The target is the bleomycin resistance protein from Actinomycetota.

Target sequence: MTETIPILPSADLDVTARFWERFGFTTRGRWDEYLVLRHEDLAIELHFWLDATVDRWTNDVACYVRFPDPEAARACHAQWSRAEVPEPAVLSSPRDEPWGATEFHVIDLHGNLVRVGGFPAA

Starting binder sequence: RNYNIEYLEIQLKGLTVDVPIFTDDMSRSERRFGEAQLGIFIYENGLDNDDFIELKRRADEILSQ

Predicted structure:
């Protein structure tokens, strides 16, 4: 199976791991300069490389997680919304788009944007 | 053109590992390229953080000669 795996910057890999653990991610690998996180139930994998210079307010790195349908995206949001999200990180409310999609986003403590969506089946 | 990243080849646990040489004048993109290459390699080959530390120690030793 072919996968696309985002590699995102982090100024502090332990801070990043603790942030994403709130949403059910677990550490698959932790090295001094690299981190591998996976959400096993949702099959989402995120990698992080250490960049002490990353600035959350100018970081423009993003990725998009596409679920097979809007219901799956809403279920993901329902799961993640149980966690407290520390300022200035963001977990947005879900939004229903006119074309039938459900979308929301996470902005982590280092400014990485993870958009999440699900579209109706064709 | 291509990124100008130099690597040291280091033997560890029967593997040849390309360890990037980081310099002060490297761009963010060049640093990311090298870090991700090493990070993916150590993850996919089952090397742990003690292995990573040893790779860096050997690289530093070579560069200090």
């Amino acid at each position: 199976m072919t996968e696309t795996i985002p590699i995102l910057p982090s100024a502090d890999l332990d801070v990043t791991a603790r942030f994403w653990e709130r949403f059910g991610f677990t550490t698959r690998g932790r090295w001094d300069e690299y981190l591998v996180l996976r959400h096993e139930d949702l099959a989402i994998e995120l990698h992080f490389w250490l960049d002490a210079t990353v600035d959350r307010w100018t970081n423009d790195v993003a990725c998009y997680v596409r679920f097979p349908d809007p219901e799956a995206a809403r279920a993901c949001h329902a799961q993640w919304s149980r966690a407290e999200v520390p300022e200035p990180a963001v977990l947005s409310s879900p939004r229903d788009e006119p074309w039938g999609a459900t979308e929301f986003h996470v902005i982590d403590l280092h400014g990485n944007l993870v958009r999440v969506g699900g579209f109706p089946a064709a | 053109r291509n990124y100008n990243i130099e690597y040291l080849e280091i033997q560890l646990k029967g593997l040849t590992v390309d360890v990037p040489i980081f310099t002060d004048d490297m761009s963010r993109s060049e640093r990311r390229f090298g870090e991700a290459q090493l990070g993916i390699f150590i993850y996919e080959n089952g090397l742990d953080n003690d292995d990573f530390i040893e790779l860096k120690r050997r690289a530093d030793e070579i560069l200090s000669q």

However plausible they look, the structures and binding effects described here are computed predictions, not measurements.

The first variant, F52T, has much lower predicted affinity than the starting design, which remains the baseline. Phe52, in the binder's second helix, lies against the target's Asp32 and Glu33, and with threonine there the binder cannot be placed reliably. A small, branched side chain probably cannot cover the surface that the ring does.

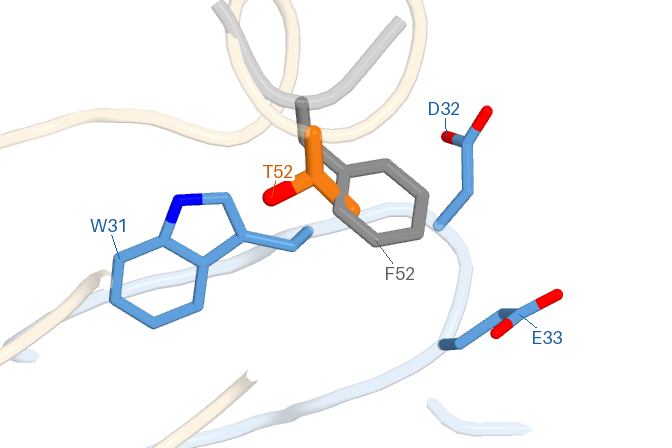
F52T overlaid on the baseline pose near target Trp31, Asp32 and Glu33, with the old side chain in gray, the new one in orange and target residues in blue. Only one of the repeated predictions is pictured each time, with dashes for its possible hydrogen bonds; the text goes by what most predictions agree on, which may be fewer bonds.

D48S leaves predicted affinity about the same and is not kept. Aspartate and serine both only graze the target's Trp31 from this binder loop position, so there seems to be little to lose.

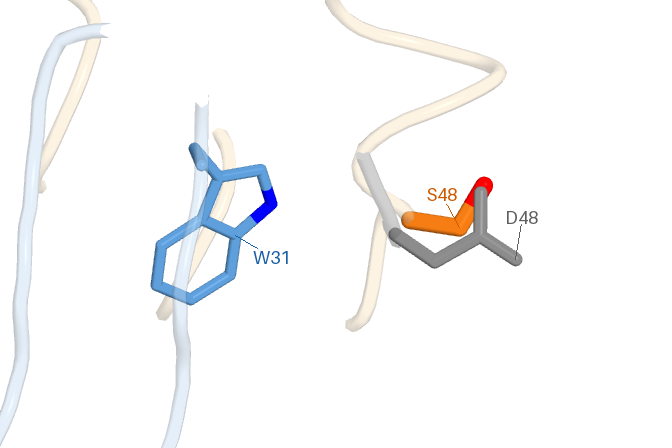
D48S beside the target's Trp31.

With K56E, predicted affinity is lower. Lys56, in the binder's second helix, forms a salt bridge with the target's Glu33, whereas the variant has no convincing bound arrangement. Reversing the charge plausibly turns an attraction into a repulsion.

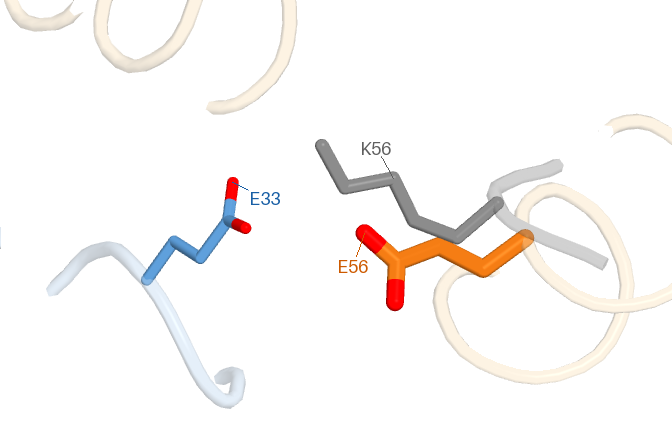
K56E beside the target's Glu33.

K56Y also lowers predicted affinity. Tyrosine brings no negative charge, but it cannot form the salt bridge to the target's Glu33 either, and the binder's placement is again uncertain. Losing the lysine may therefore be costly in this baseline even without repulsion.

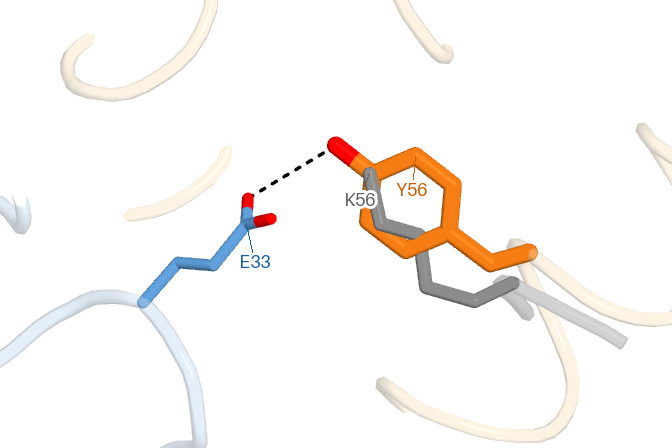
K56Y with target Glu33.

The loop swap L47N gives lower predicted affinity. The binder's Leu47 makes a backbone hydrogen bond to the target's Trp31, and the variant yields no dependable complex. Asparagine has the same backbone atoms, so that contact does not explain the loss, though leucine may help to shape the loop.

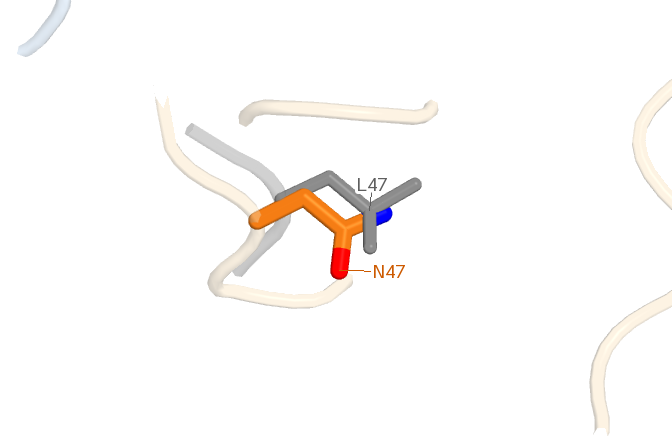
L47N, with no target residue near enough to be shown.

Combining G39I and K56L makes predicted affinity much lower. In the baseline, Gly39 in the binder's first helix just brushes the target's Tyr34, while Lys56 pairs with the target's Glu33. The variant, which cannot be positioned with confidence, adds branched bulk at one site and removes a charge at the other, and the two effects cannot be separated.

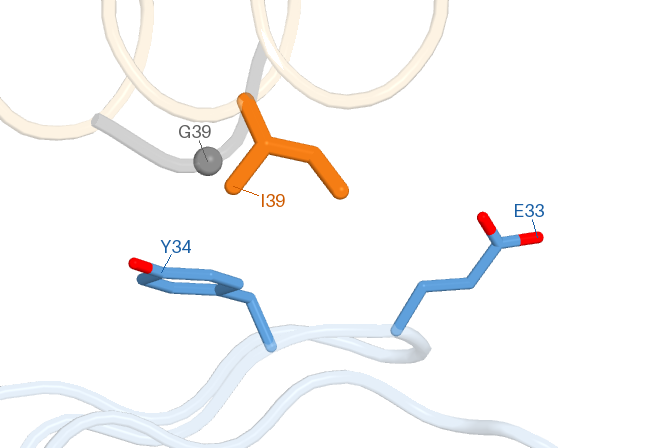
G39I near the target's Glu33 and Tyr34.

For G39F, predicted affinity is higher, and this variant becomes the baseline. Where glycine hardly reached the target, phenylalanine rests against its Trp31, Glu33 and Tyr34. The flat, nonpolar ring appears to fill vacant space beside two aromatic side chains on the target's strands.

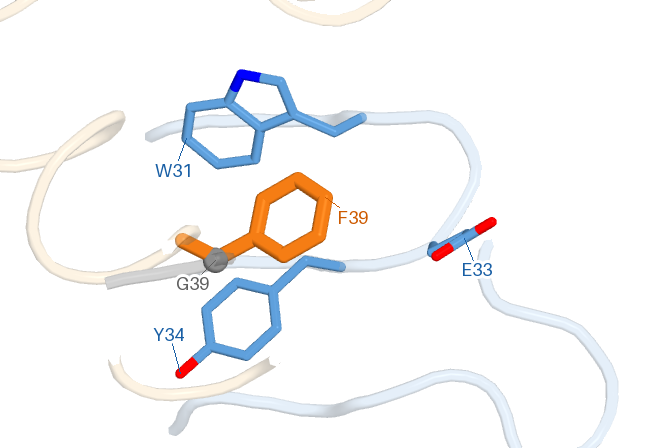
G39F with target Trp31, Glu33 and Tyr34.

R32Q gives much higher predicted affinity and joins Phe39 in the baseline. Arg32, in the binder's first helix, lies against the target's Trp49 and forms a salt bridge with its Asp51, while glutamine keeps only the tryptophan contact. However, the binder's Arg28 now settles against target Trp49 and Asp51, and the binder's Glu35 against target Glu33. The shorter, neutral side chain may let its neighbors fit more closely, outweighing the lost salt bridge.

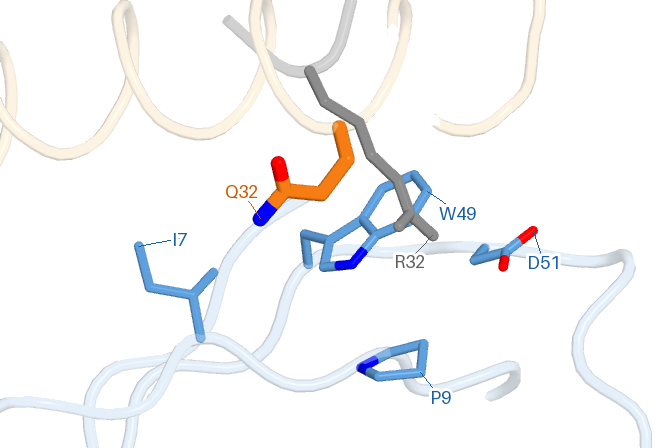
R32Q among the target's Ile7, Pro9, Trp49 and Asp51.

When D48E and N49V are made together, predicted affinity is much lower. The binder's Asn49, in the second helix, touches the target's Trp31 and hydrogen-bonds to both the backbone and the side chain of its Asp32. A valine side chain can make neither bond, and no reliable complex emerges. Since binder Asp48 has so little contact, N49V is the likelier cause, although it is not tested alone.

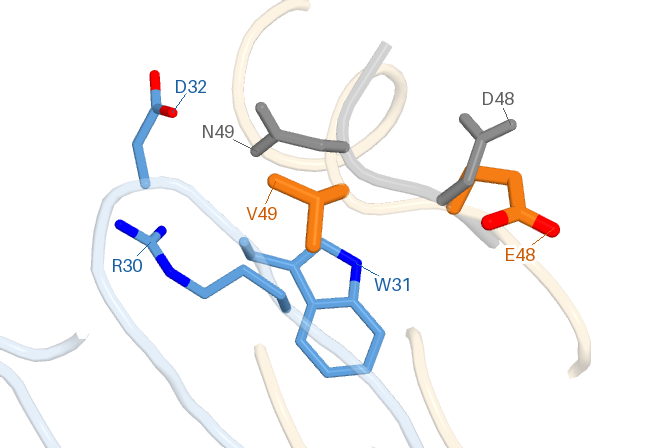
D48E and N49V overlaid on the baseline pose near target Arg30, Trp31 and Asp32.

D48N makes no appreciable difference to predicted affinity, so aspartate stays. Asparagine, like serine before it, only skims the target's Trp31, which suggests that the charge at this position matters little.

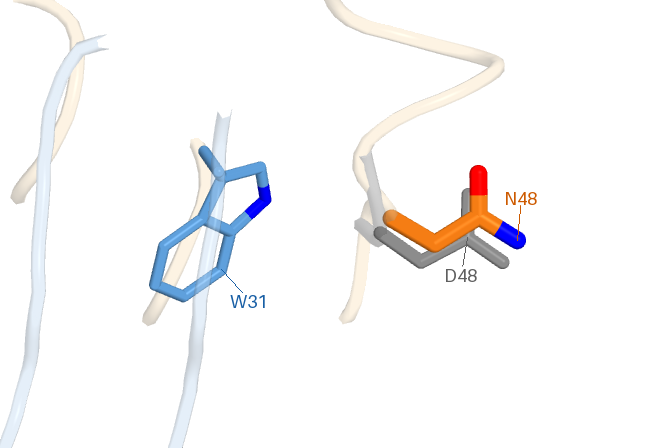
D48N beside the target's Trp31.

The pair I42L and I53R raises predicted affinity, and both swaps enter the baseline. In the binder's first helix, Leu42 covers the target's Trp31 as isoleucine did. In the second, Arg53 turns a marginal contact with the target's Asp32 into a salt bridge, while the bridge from binder Lys56 to target Glu33 disappears. The new charge pair is a plausible source of the gain, but leucine may also contribute.

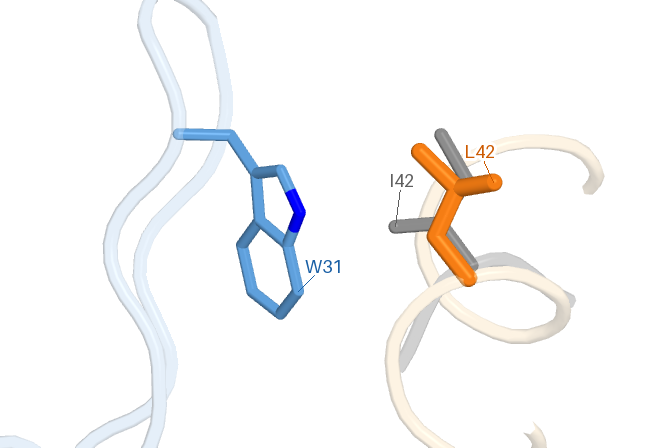
I42L with target Trp31.

With L42R, predicted affinity is much lower. The binder's Leu42 offers a nonpolar surface to the target's Trp31, and the arginine variant has no trustworthy placement. Although arginine can stack on tryptophan, its length and charge seem poorly suited to this spot.

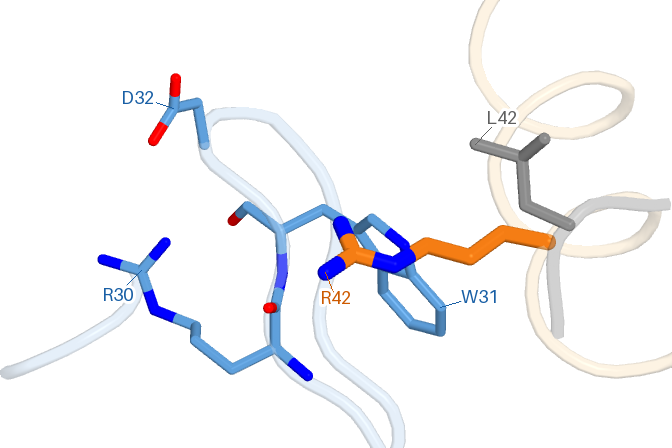
L42R overlaid on the baseline pose near target Arg30, Trp31 and Asp32.

F39Y together with L47E sends predicted affinity much lower. Binder Tyr39 still meets the target's Trp31, Glu33 and Tyr34, and binder Glu47 retains the backbone hydrogen bond to that tryptophan. The losses lie elsewhere, as the binder's Glu35, Ala36 and Phe52 come away from the target's Trp49, Ile7 and Glu33, respectively. This suggests a shift across the interface, which either swap could cause.

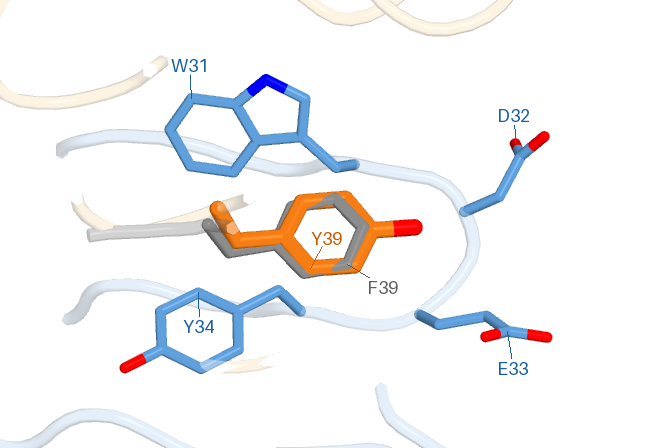
F39Y in the double variant, with target Trp31, Asp32, Glu33 and Tyr34.

F39Y alone also gives much lower predicted affinity, so a large loss does not require L47E. The ring keeps its partners, and binder Tyr43 even gains a hydrogen bond to target Glu45. Yet the binder's Arg28, Glu35 and Ala36 lose their respective packing against the target's Trp49, Glu33 and Ile7. The added hydroxyl may be hard to accommodate, nudging the first helix out of position.

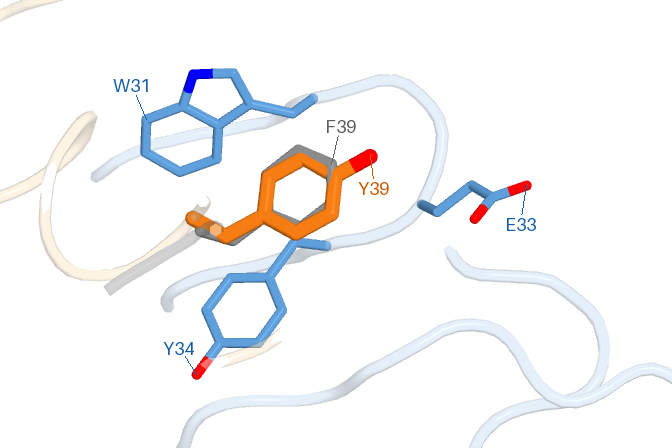
F39Y alone, with target Trp31, Glu33 and Tyr34.

The L42Q variant has lower predicted affinity than the baseline. Glutamine still lies against the target's Trp31, so the contacts alone do not account for the drop. Taken with the arginine result, it suggests that this part of the indole ring prefers a nonpolar partner.

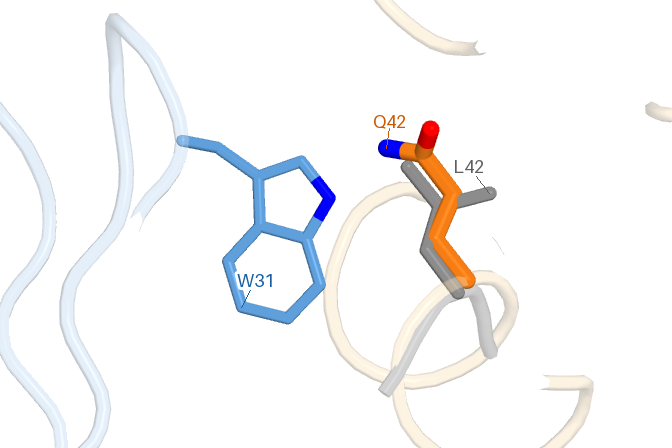
L42Q beside the target's Trp31.

After F39I, predicted affinity is much lower. Isoleucine reaches the target's Trp31 and Tyr34 but no longer its Glu33. Binder Phe52 gains contact with target Trp31, but the binder's Arg28 and Ala36 part from the target's Trp49 and Ile7, and binder Tyr43 loses its hydrogen bond to the target's own Arg28. Hydrophobicity alone appears insufficient at position 39, where the ring's shape and reach probably matter too.

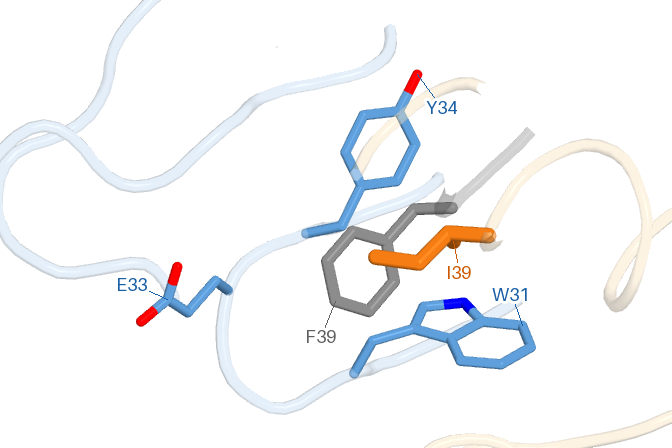
F39I with target Trp31, Glu33 and Tyr34.

Pairing R28W with Q32I lowers predicted affinity. Binder Trp28 stays against the target's Trp49 but has a hydrogen bond to its Asp51 in place of arginine's salt bridge and packing. Binder Ile32 keeps contact with target Trp49 and adds target Ile7, which binder Ala36 no longer reaches, and binder Arg31 also meets target Trp49. The added packing may not repay the lost charge pair, though neither swap is isolated.

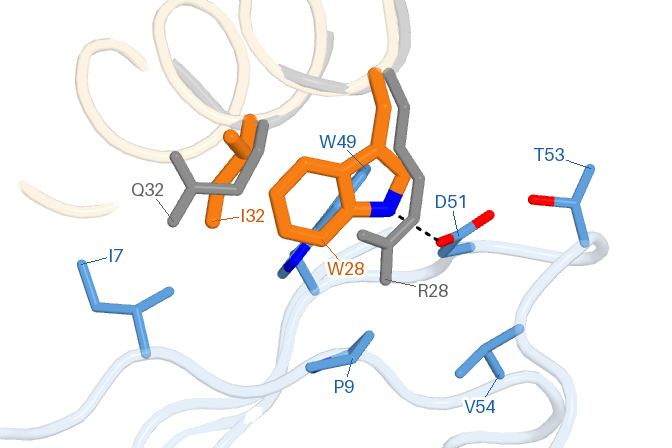
R28W and Q32I among the target's Ile7, Pro9, Trp49, Asp51, Thr53 and Val54.

With E35N, predicted affinity is essentially unchanged, and the baseline stands. Glu35, in the binder's first helix, touches the target's Trp49 and Glu33, bringing two negative charges close together. Asparagine keeps the tryptophan contact and hydrogen-bonds to the backbone of target Glu33. That looks more favorable, but the loss of packing against the same residue may offset it.

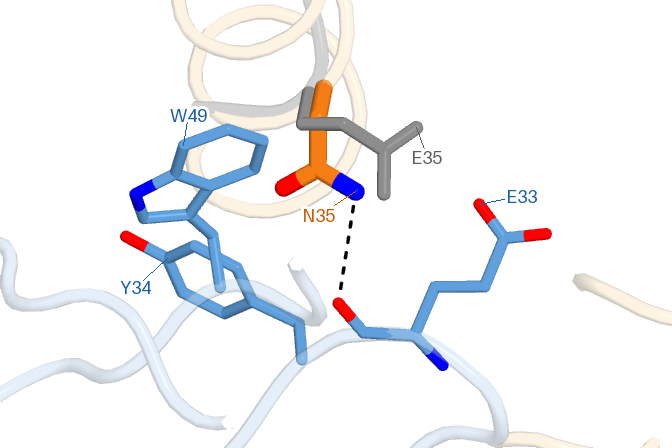
E35N near the target's Glu33, Tyr34 and Trp49.

The best design overall carries R32Q, G39F, I42L and I53R. Its predicted affinity is much higher than that of the start, and its interface is modelled with confidence.

Final binder sequence: RNYNIEYLEIQLKGLTVDVPIFTDDMSRSERQFGEAQLFIFLYENGLDNDDFRELKRRADEILSQ

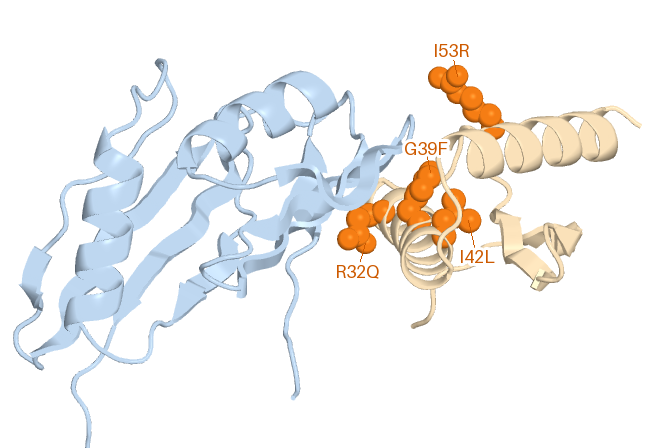
The final complex, with the target in pale blue, the binder in pale orange and side chains that differ from the start as orange spheres.

The predictions favor a binder that covers the target's Trp31, Tyr34 and Trp49 and places positive charges by the neighboring acidic residues. Around target Trp31, they favor phenylalanine at binder position 39 and a nonpolar side chain such as leucine at 42, alongside Tyr43, which also touches the target's Val36 and hydrogen-bonds to its Arg28. The binder's loop adds backbone hydrogen bonds to the same tryptophan from Leu47 and Asp48. At the target's Asp32 and Glu33, the preferred design supplies hydrogen bonds from Asn49, a broad ring from Phe52 and a salt bridge from Arg53. Near target Trp49, it uses a neutral Gln32 and an Arg28 that pairs with the target's Asp51.

Binder positions 35 and 48 tolerate the small polar replacements tried singly. The predictions argue against glycine, isoleucine or tyrosine at 39, arginine or glutamine at 42, arginine at 32, asparagine at 47 and threonine at 52, and less directly against replacing the binder's Asn49 or Arg28. They also favor keeping its Lys56, although that position is tested only before its salt bridge is lost.